# Editing a nanobody against a Brochothrix NTF2 family protein

The target, a nuclear transport factor 2 family protein from Brochothrix thermosphacta, or possibly one domain of it: MTIQLPDSVRNYFQASNTYESDILLDCFVEDAIFDDIGTIYTGRVAIKNHLVQENNDLNTHTSILKGVKVKDDYLVTAKVSGDFAGSPINFNFLFTTKNEKISKIKISLVD

The starting nanobody: DVQLVESGGGLVQPGGSLRLSCAASESISSSDRMAWYRQGPGEQRELVAVINGDGVTNYADSVKGRFTISRDNAKNMVYLLMSNLRPEDTAVYYCNRLFYSPWGQGTQVTVSS

Structure prediction before any mutation:
């Protein structure tokens, strides 16, 4: 069952799919942490720059499949498609929020 | 154009082990995330393991605890150690930089009694 996701999480996926860098930047707290399958980006500017570059390079589109609350975090399973090997691939996005913005995302593989 | 050549596949009994190798034709950057994919008969290709430049690994749940990805940047090599193999692990295994193409020929792993 998919729960209602916070605005910052929904906006993250919308901005990722429209490649809107200012909106994407605003989804995060200043010192947010992004764990992209083991590669760590610190600070929302670094995160936005990485996401914009990767999404544009690979022409990505992300579709939410499922969202659940896990303790104080939100676990979103989403399908990512694009111009890359193995597309589409499902990933787990674990979101931690702070002050109604994203303070951490951890992306990992789904079986 | 980086070429990646997979090897080490074969026929193995359930519960067995194999070590796959991936040789790159050019230097693998320390910033590249390297990955193993597999494609079973009639299935879509799936991502099974990723290793980043710092050696941090990530695995699909179906292989976690049984497969180990590793890399040797000095030798331009990536490895996949597969243990406790099951018939559902039967697939052609491909190595690549995460999200990049084109694919190599892959190496066939067949798990059968």
């Amino acid at each position: 069952m998919t729960i209602q996701l916070p605005d910052s999480v929904r906006n993250y996926f919308q901005a990722s799919n429209t490649y809107e860098s200012d909106i994407l930047l605003d989804c995060f707290v200043e010192d947010a942490i992004f764990d992209d399958i083991g590669t760590i980006y610190t600070g929302r500017v670094a995160i936005k720059n990485h996401l914009v570059q990767e999404n544009n390079d690979l022409n990505t589109h992300t579709s939410i499949l499922k969202g659940v609350k896990v303790k104080d975090d939100y676990l979103v399973t989403a399908k990512v498609s694009g111009d890359f090997a193995g597309s589409p691939i499902n990933f787990n996005f674990l979101f931690t929020t702070k002050n109604e913005k994203i303070s951490k995302i951890k992306i990992s593989l789904v079986d | 154009d980086v070429q990646l050549v997979e090897s080490g596949g074969g026929l193995v009994q359930p519960g067995g082990s194999l070590r796959l190798s991936c040789a790159a034709s050019e230097s693998i950057s320390s910033s590249d995330r390297m990955a193993w994919y597999r494609q079973g008969p009639g299935e879509q290709r799936e991502l099974v393991a990723v290793i980043n430049g710092d050696g941090v690994t990530n695995y699909a749940d179906s292989v976690k605890g049984r497969f180990t990805i590793s890399r040797d940047n000095a030798k331009n090599m990536v490895y996949l150690l597969m243990s406790n193999l099951r018939p559902e692990d039967t697939a052609v295994y491909y190595c690549n930089r995460l999200f990049y193409s084109p694919w190599g020929q892959g190496t066939q792993v067949t798990v059968s009694s």

The site spanned the target's D36–T39 stretch, a helix carrying E54 and L58, a hydrophobic patch around F84, I89 and F91, and the end of the chain from K106 to D111. Numbering is sequential along each chain and follows no antibody scheme. All structures and binding outcomes here were computed, and none was measured in an assay.

Every edit was made in the binder, on the best design so far, called the baseline.

## Design 1: R to N at position 33

R to N at position 33, in CDR1, likely made a looser binder than the baseline, according to the prediction. Arginine had hydrogen-bonded to the target's D36 backbone and formed salt bridges with D36 and E54. Asparagine, shorter and uncharged, could not form such bridges, and the model found no reliable placement for the binder.

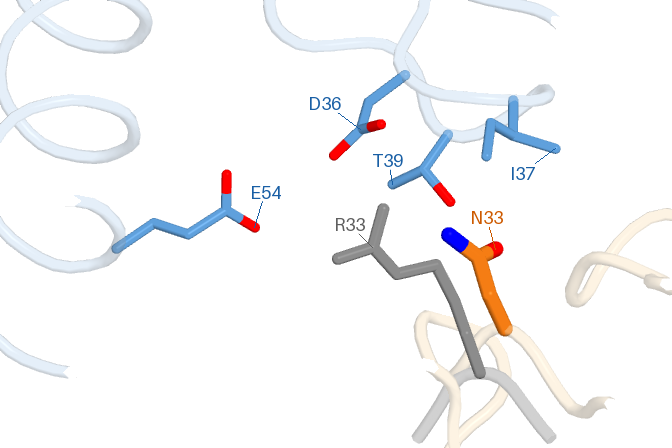
R to N at position 33 near target D36 and E54, with the old side chain gray, the new one orange and target residues blue. Throughout, dashed lines are the polar contacts of just the one model drawn; the text counts only contacts that most of the models share.

## Design 2: R to G at position 33, F to W at position 99

Once R to G at position 33 and F to W at position 99 were made, the predicted grip was looser than the baseline's. Glycine removed the charged side chain. Tryptophan enlarged a CDR3 ring that had nestled against the target's L58, F84, I89 and F91. The resulting complex was uncertain, and either edit could have been responsible.

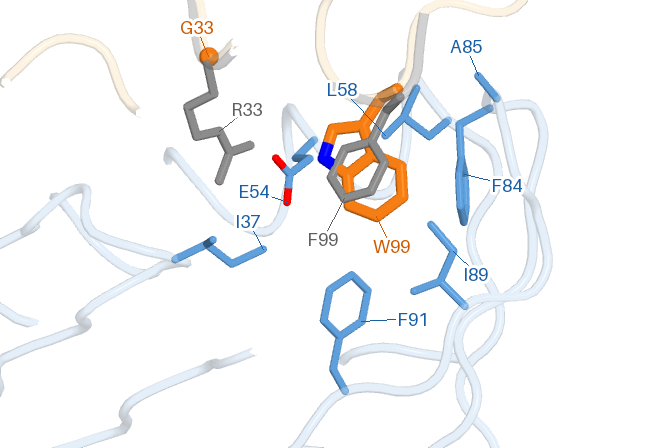
R to G at position 33 and F to W at position 99, laid onto the earlier pose, near target E54, F84 and F91.

## Design 3: R to T at position 33, S to E at position 101

Here R to T at position 33 with S to E at position 101 lowered predicted binding. Threonine lacked arginine's reach and charge, while glutamate added an acid in CDR3 where serine had only grazed the target's A85. No dependable binding arrangement emerged, and the two effects could not be separated.

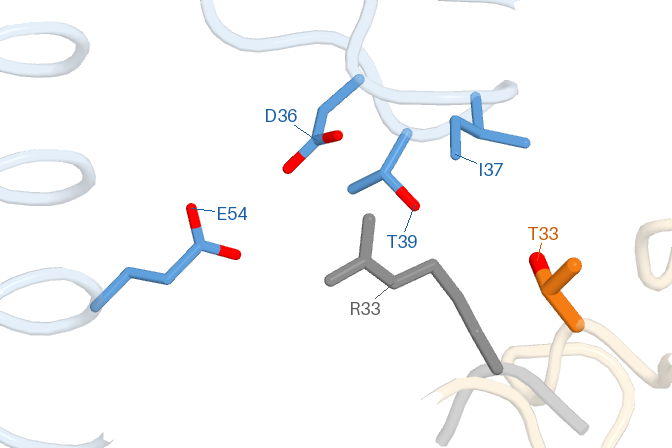
R to T at position 33 near target D36, T39 and E54.

## Design 4: V to N at position 56, Y to W at position 59

V to N at position 56 and Y to W at position 59, both in CDR2, gave a binder predicted to be looser. Valine had rested on the target's G38, and tyrosine had scarcely reached its L109. With a polar group at one position and a larger ring at the other, the binder's placement became unclear.

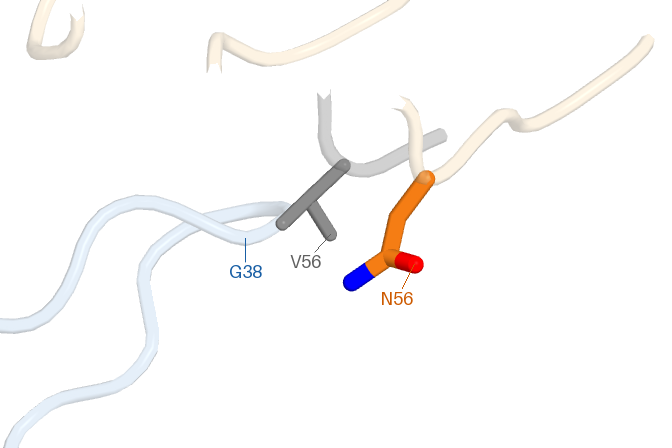
V to N at position 56 beside target G38.

## Design 5: N to L at position 52

With N to L at position 52, the binder was expected to grip more loosely. This CDR2 asparagine had hydrogen-bonded to the target's G38 backbone. Leucine is similar in size but has no polar side-chain group, which may explain why the model could not settle on a complex.

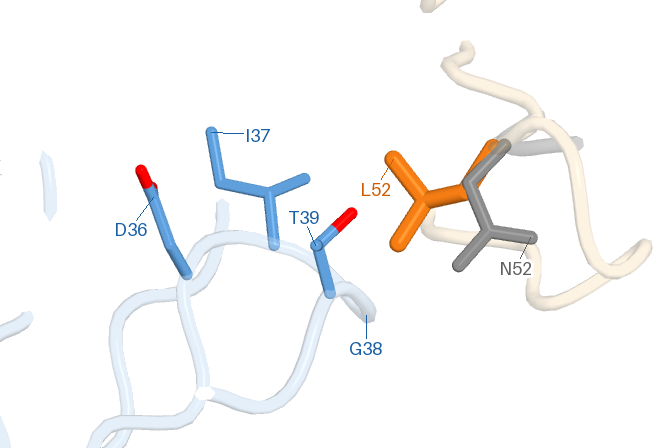
N to L at position 52, laid onto the earlier pose, near target I37 and G38.

## Design 6: L to K at position 98

Here L to K at position 98, in CDR3, reduced computed binding. Leucine had made only glancing contact with the target's I37, yet lysine left the binding mode unresolved. So light a contact did not explain the loss.

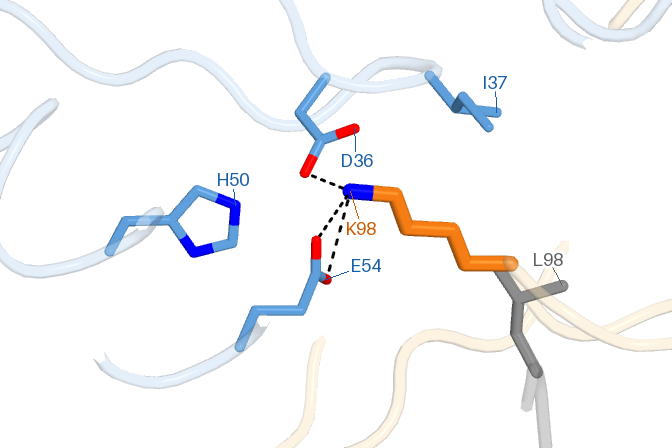
L to K at position 98 near target D36, I37, H50 and E54.

## Design 7: V to I at position 56, S to P at position 101

V to I at position 56 with S to P at position 101 made a looser binder in the prediction. Isoleucine added bulk beside the target's G38, and proline would have constrained the CDR3 backbone near the target's A85. Without a trustworthy complex, neither could be singled out.

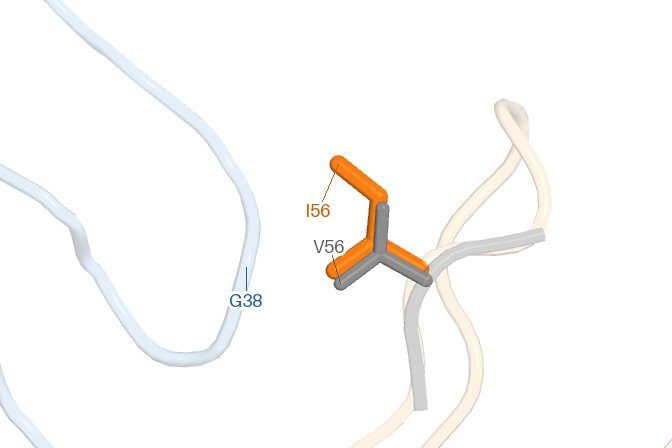
V to I at position 56 beside target G38.

## Design 8: R to F at position 33, N to F at position 58

Once R to F at position 33 and N to F at position 58 were made, the modelled grip weakened. The CDR2 asparagine had lain against the target's I37, S108 and L109 and hydrogen-bonded to the L109 backbone. Both edits put nonpolar rings where polar contacts had been, and no convincing pose remained.

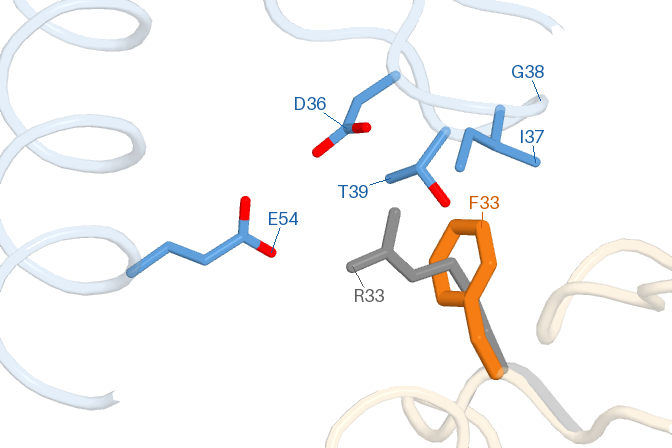
R to F at position 33, laid onto the earlier pose, near target D36, T39 and E54.

## Design 9: L to F at position 98

Here L to F at position 98 lowered predicted binding, and the binder could not be placed with confidence. Phenylalanine kept the position near the target's I37 hydrophobic. Since lysine had also fared worse, leucine's shape may have mattered, though the contacts did not show how.

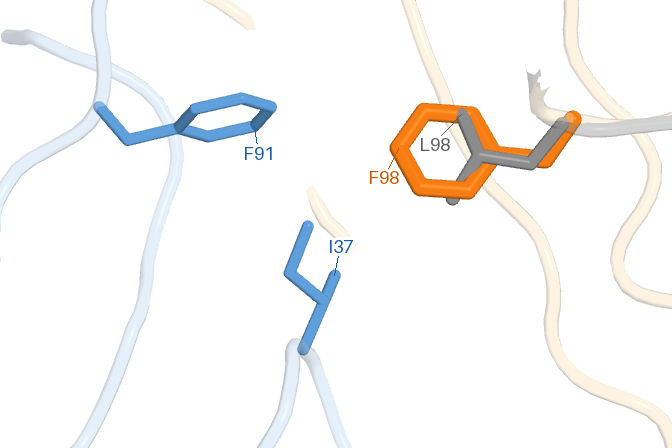
L to F at position 98 near target I37 and F91.

## Design 10: R to K at position 33

R to K at position 33 made a binder predicted to be tighter, and it became the baseline. Lysine gave up the salt bridges to the target's D36 and E54 but kept the hydrogen bond to the D36 backbone. It also packed against target I37 and hydrogen-bonded to T39, while the binder's N52 gained a bond to the I37 backbone. A long cationic side chain with a smaller tip seemed to suit this stretch.

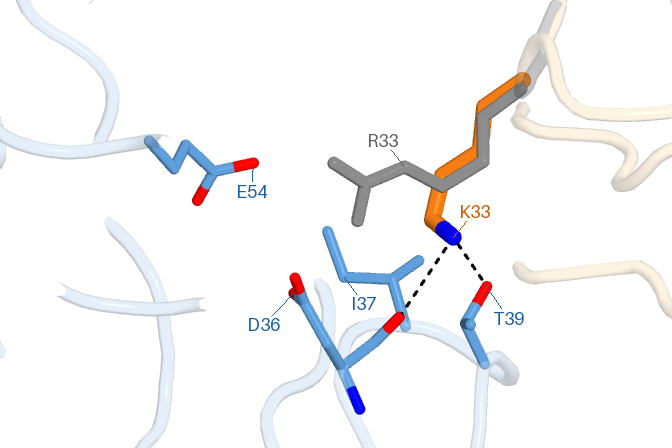
R to K at position 33 near target D36, I37, T39 and E54.

## Design 11: V to N at position 56

Once V to N at position 56 was made, the binder was predicted to grip about as tightly as the baseline, which stayed in place. Valine now only brushed the target's G38, and asparagine did the same. Neither small side chain appeared to contribute much.

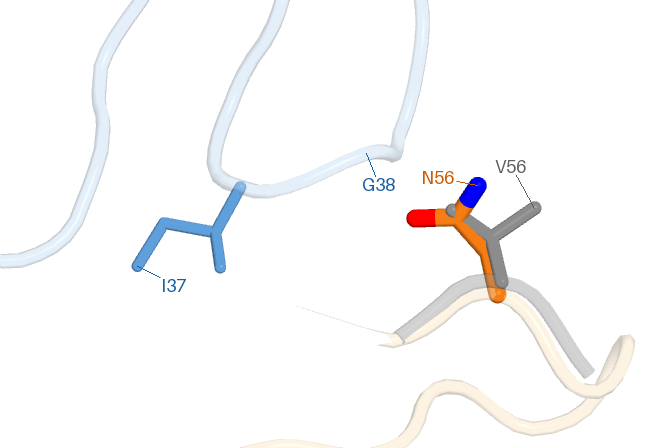
V to N at position 56 near target I37 and G38.

## Design 12: V to Y at position 56, N to D at position 58

Here V to Y at position 56 with N to D at position 58 raised predicted binding greatly, and both edits were carried forward. Tyrosine reached further than valine, covering the target's I37 and G38 and hydrogen-bonding to its K106. In the baseline, the binder's N58 had packed only on target I37; aspartate instead sat against S108 and L109 and bonded to the L109 backbone. The binder's K33 also traded its packing on I37 for a bond to that residue's backbone. This design alone could not divide the credit.

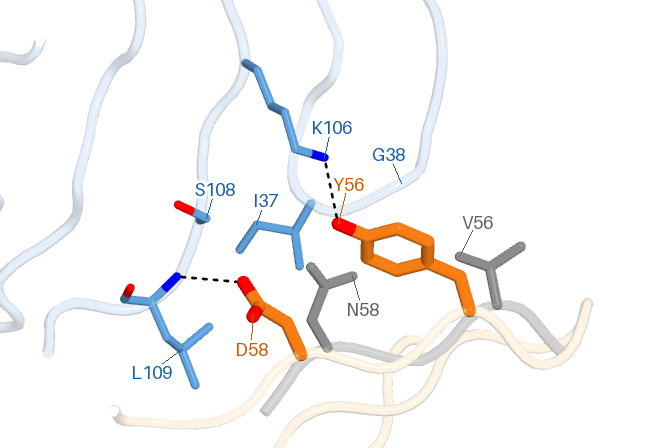
V to Y at position 56 and N to D at position 58 near target I37, K106 and L109.

## Design 13: Y to F at position 59, Y to L at position 100

Y to F at position 59 and Y to L at position 100 gave a binder predicted to be tighter, and this became the baseline. Both edits made peripheral residues less polar. Before and after, position 59 only skimmed the target's L109, and position 100, in CDR3, only skimmed its A85. The contacts neither explained the gain nor showed which edit supplied it.

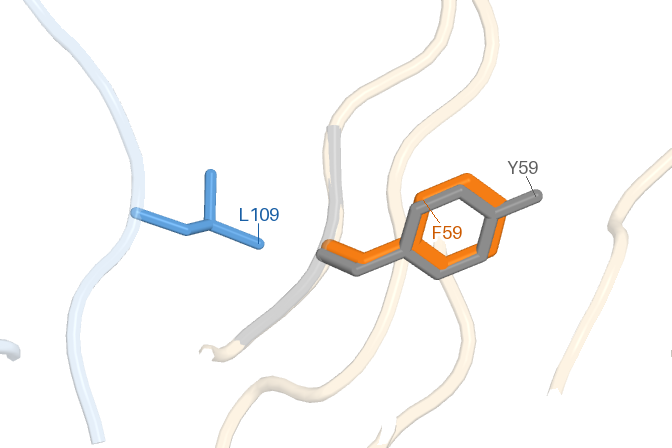
Y to F at position 59 beside target L109.

## Design 14: K to N at position 33

With K to N at position 33, the expected grip was far looser than the baseline's. Lysine had hydrogen-bonded to the target's T39 and to the backbone of D36 and I37, whereas asparagine yielded no credible pose. As with every uncharged residue tried here, the result suggested a need for both length and positive charge.

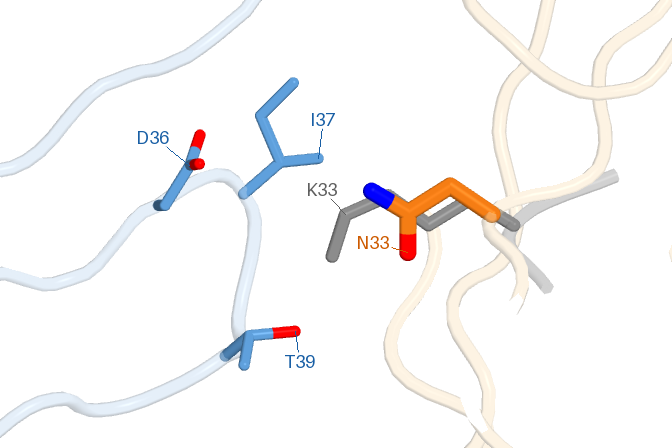
K to N at position 33 near target D36, I37 and T39.

## Design 15: Y to V at position 56

Here Y to V at position 56 sharply lowered predicted binding. Valine still touched the target's G38 but lost the packing on I37 and the bond to K106. The binder's K33 also lost its bond to the I37 backbone, and new packing of binder F99 on target L58 did not compensate. This reversal isolated tyrosine's value, which probably came from its broad ring and hydroxyl tip.

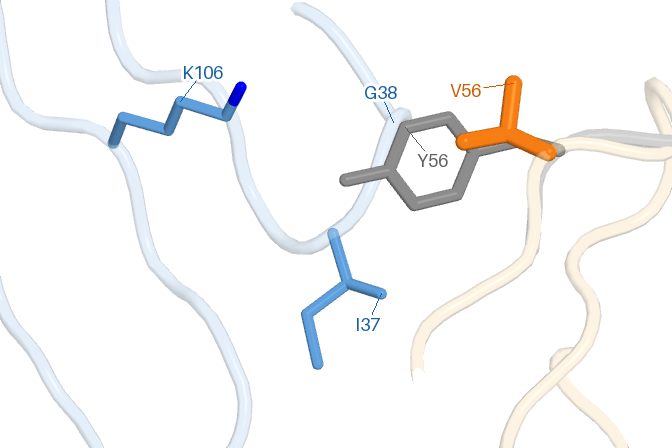
Y to V at position 56 near target I37, G38 and K106.

## Design 16: D to Y at position 58

D to Y at position 58 made a far looser binder in the prediction, with no well-defined complex. Aspartate had fitted against the target's S108 and L109 and bonded to the L109 backbone. A large uncharged ring probably suited that spot poorly, consistent with the earlier design carrying phenylalanine there.

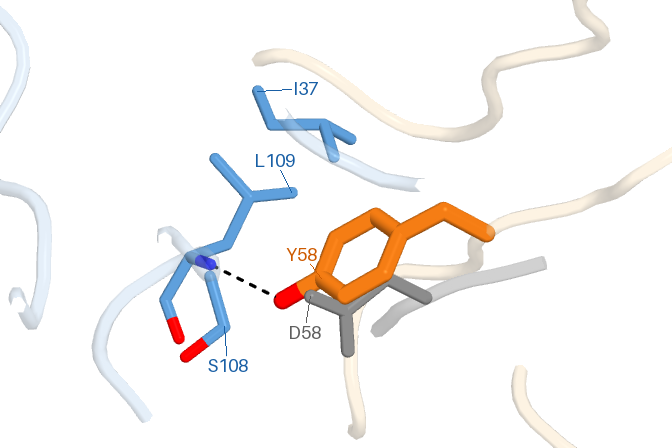
D to Y at position 58 near target I37, S108 and L109.

## Design 17: D to N at position 58

Once D to N at position 58 was made, the binder was predicted to grip far more loosely. Asparagine kept the packing and backbone bond at the target's L109 but lost S108, and the binder's Y56 no longer bonded to target K106. A like-charge approach between binder D61 and target D111 also disappeared, without offsetting the loss. Because the two side chains are nearly the same size, the negative charge probably mattered, perhaps by helping to hold K106 near Y56.

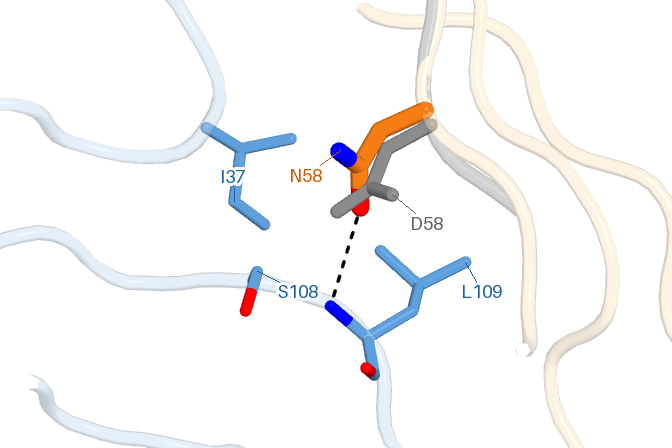
D to N at position 58 near target I37, S108 and L109.

## The final design

Design 13 was the best overall and was predicted to bind far better than the start, with a confidently modelled interface. It carried K33, Y56, D58, F59 and L100.

Its sequence: DVQLVESGGGLVQPGGSLRLSCAASESISSSDKMAWYRQGPGEQRELVAVINGDGYTDFADSVKGRFTISRDNAKNMVYLLMSNLRPEDTAVYYCNRLFLSPWGQGTQVTVSS

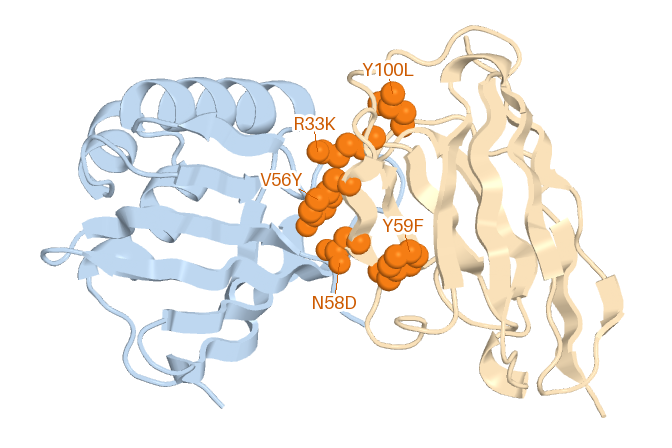
The final complex, with the target pale blue, the binder pale orange and side chains that differ from the start as orange spheres.

## What this target wants

The predictions favored polar contacts along the target's D36–T39 stretch. Lysine served best at binder position 33, outperforming arginine despite losing the salt bridges, and N52 bonded to the target backbone nearby. At binder position 56 they favored tyrosine, spanning target I37, G38 and K106. At position 58 they favored aspartate, small and acidic, against target S108 and L109. Binder F59 and L100 helped as a pair, for unclear reasons.

The binder's L47, V50 and F99 supplied hydrophobic packing across the target's I37, F84, I89, F91 and L109. Binder W103 rested on target A85, and D61 and S62 bonded to target D111. Of these binder residues only F99 was edited, and never alone, so their importance was inferred from contacts.

The predictions argued against uncharged residues at binder position 33, leucine at 52, a return to valine at 56, asparagine or aromatic rings at 58, and lysine or phenylalanine in place of L98.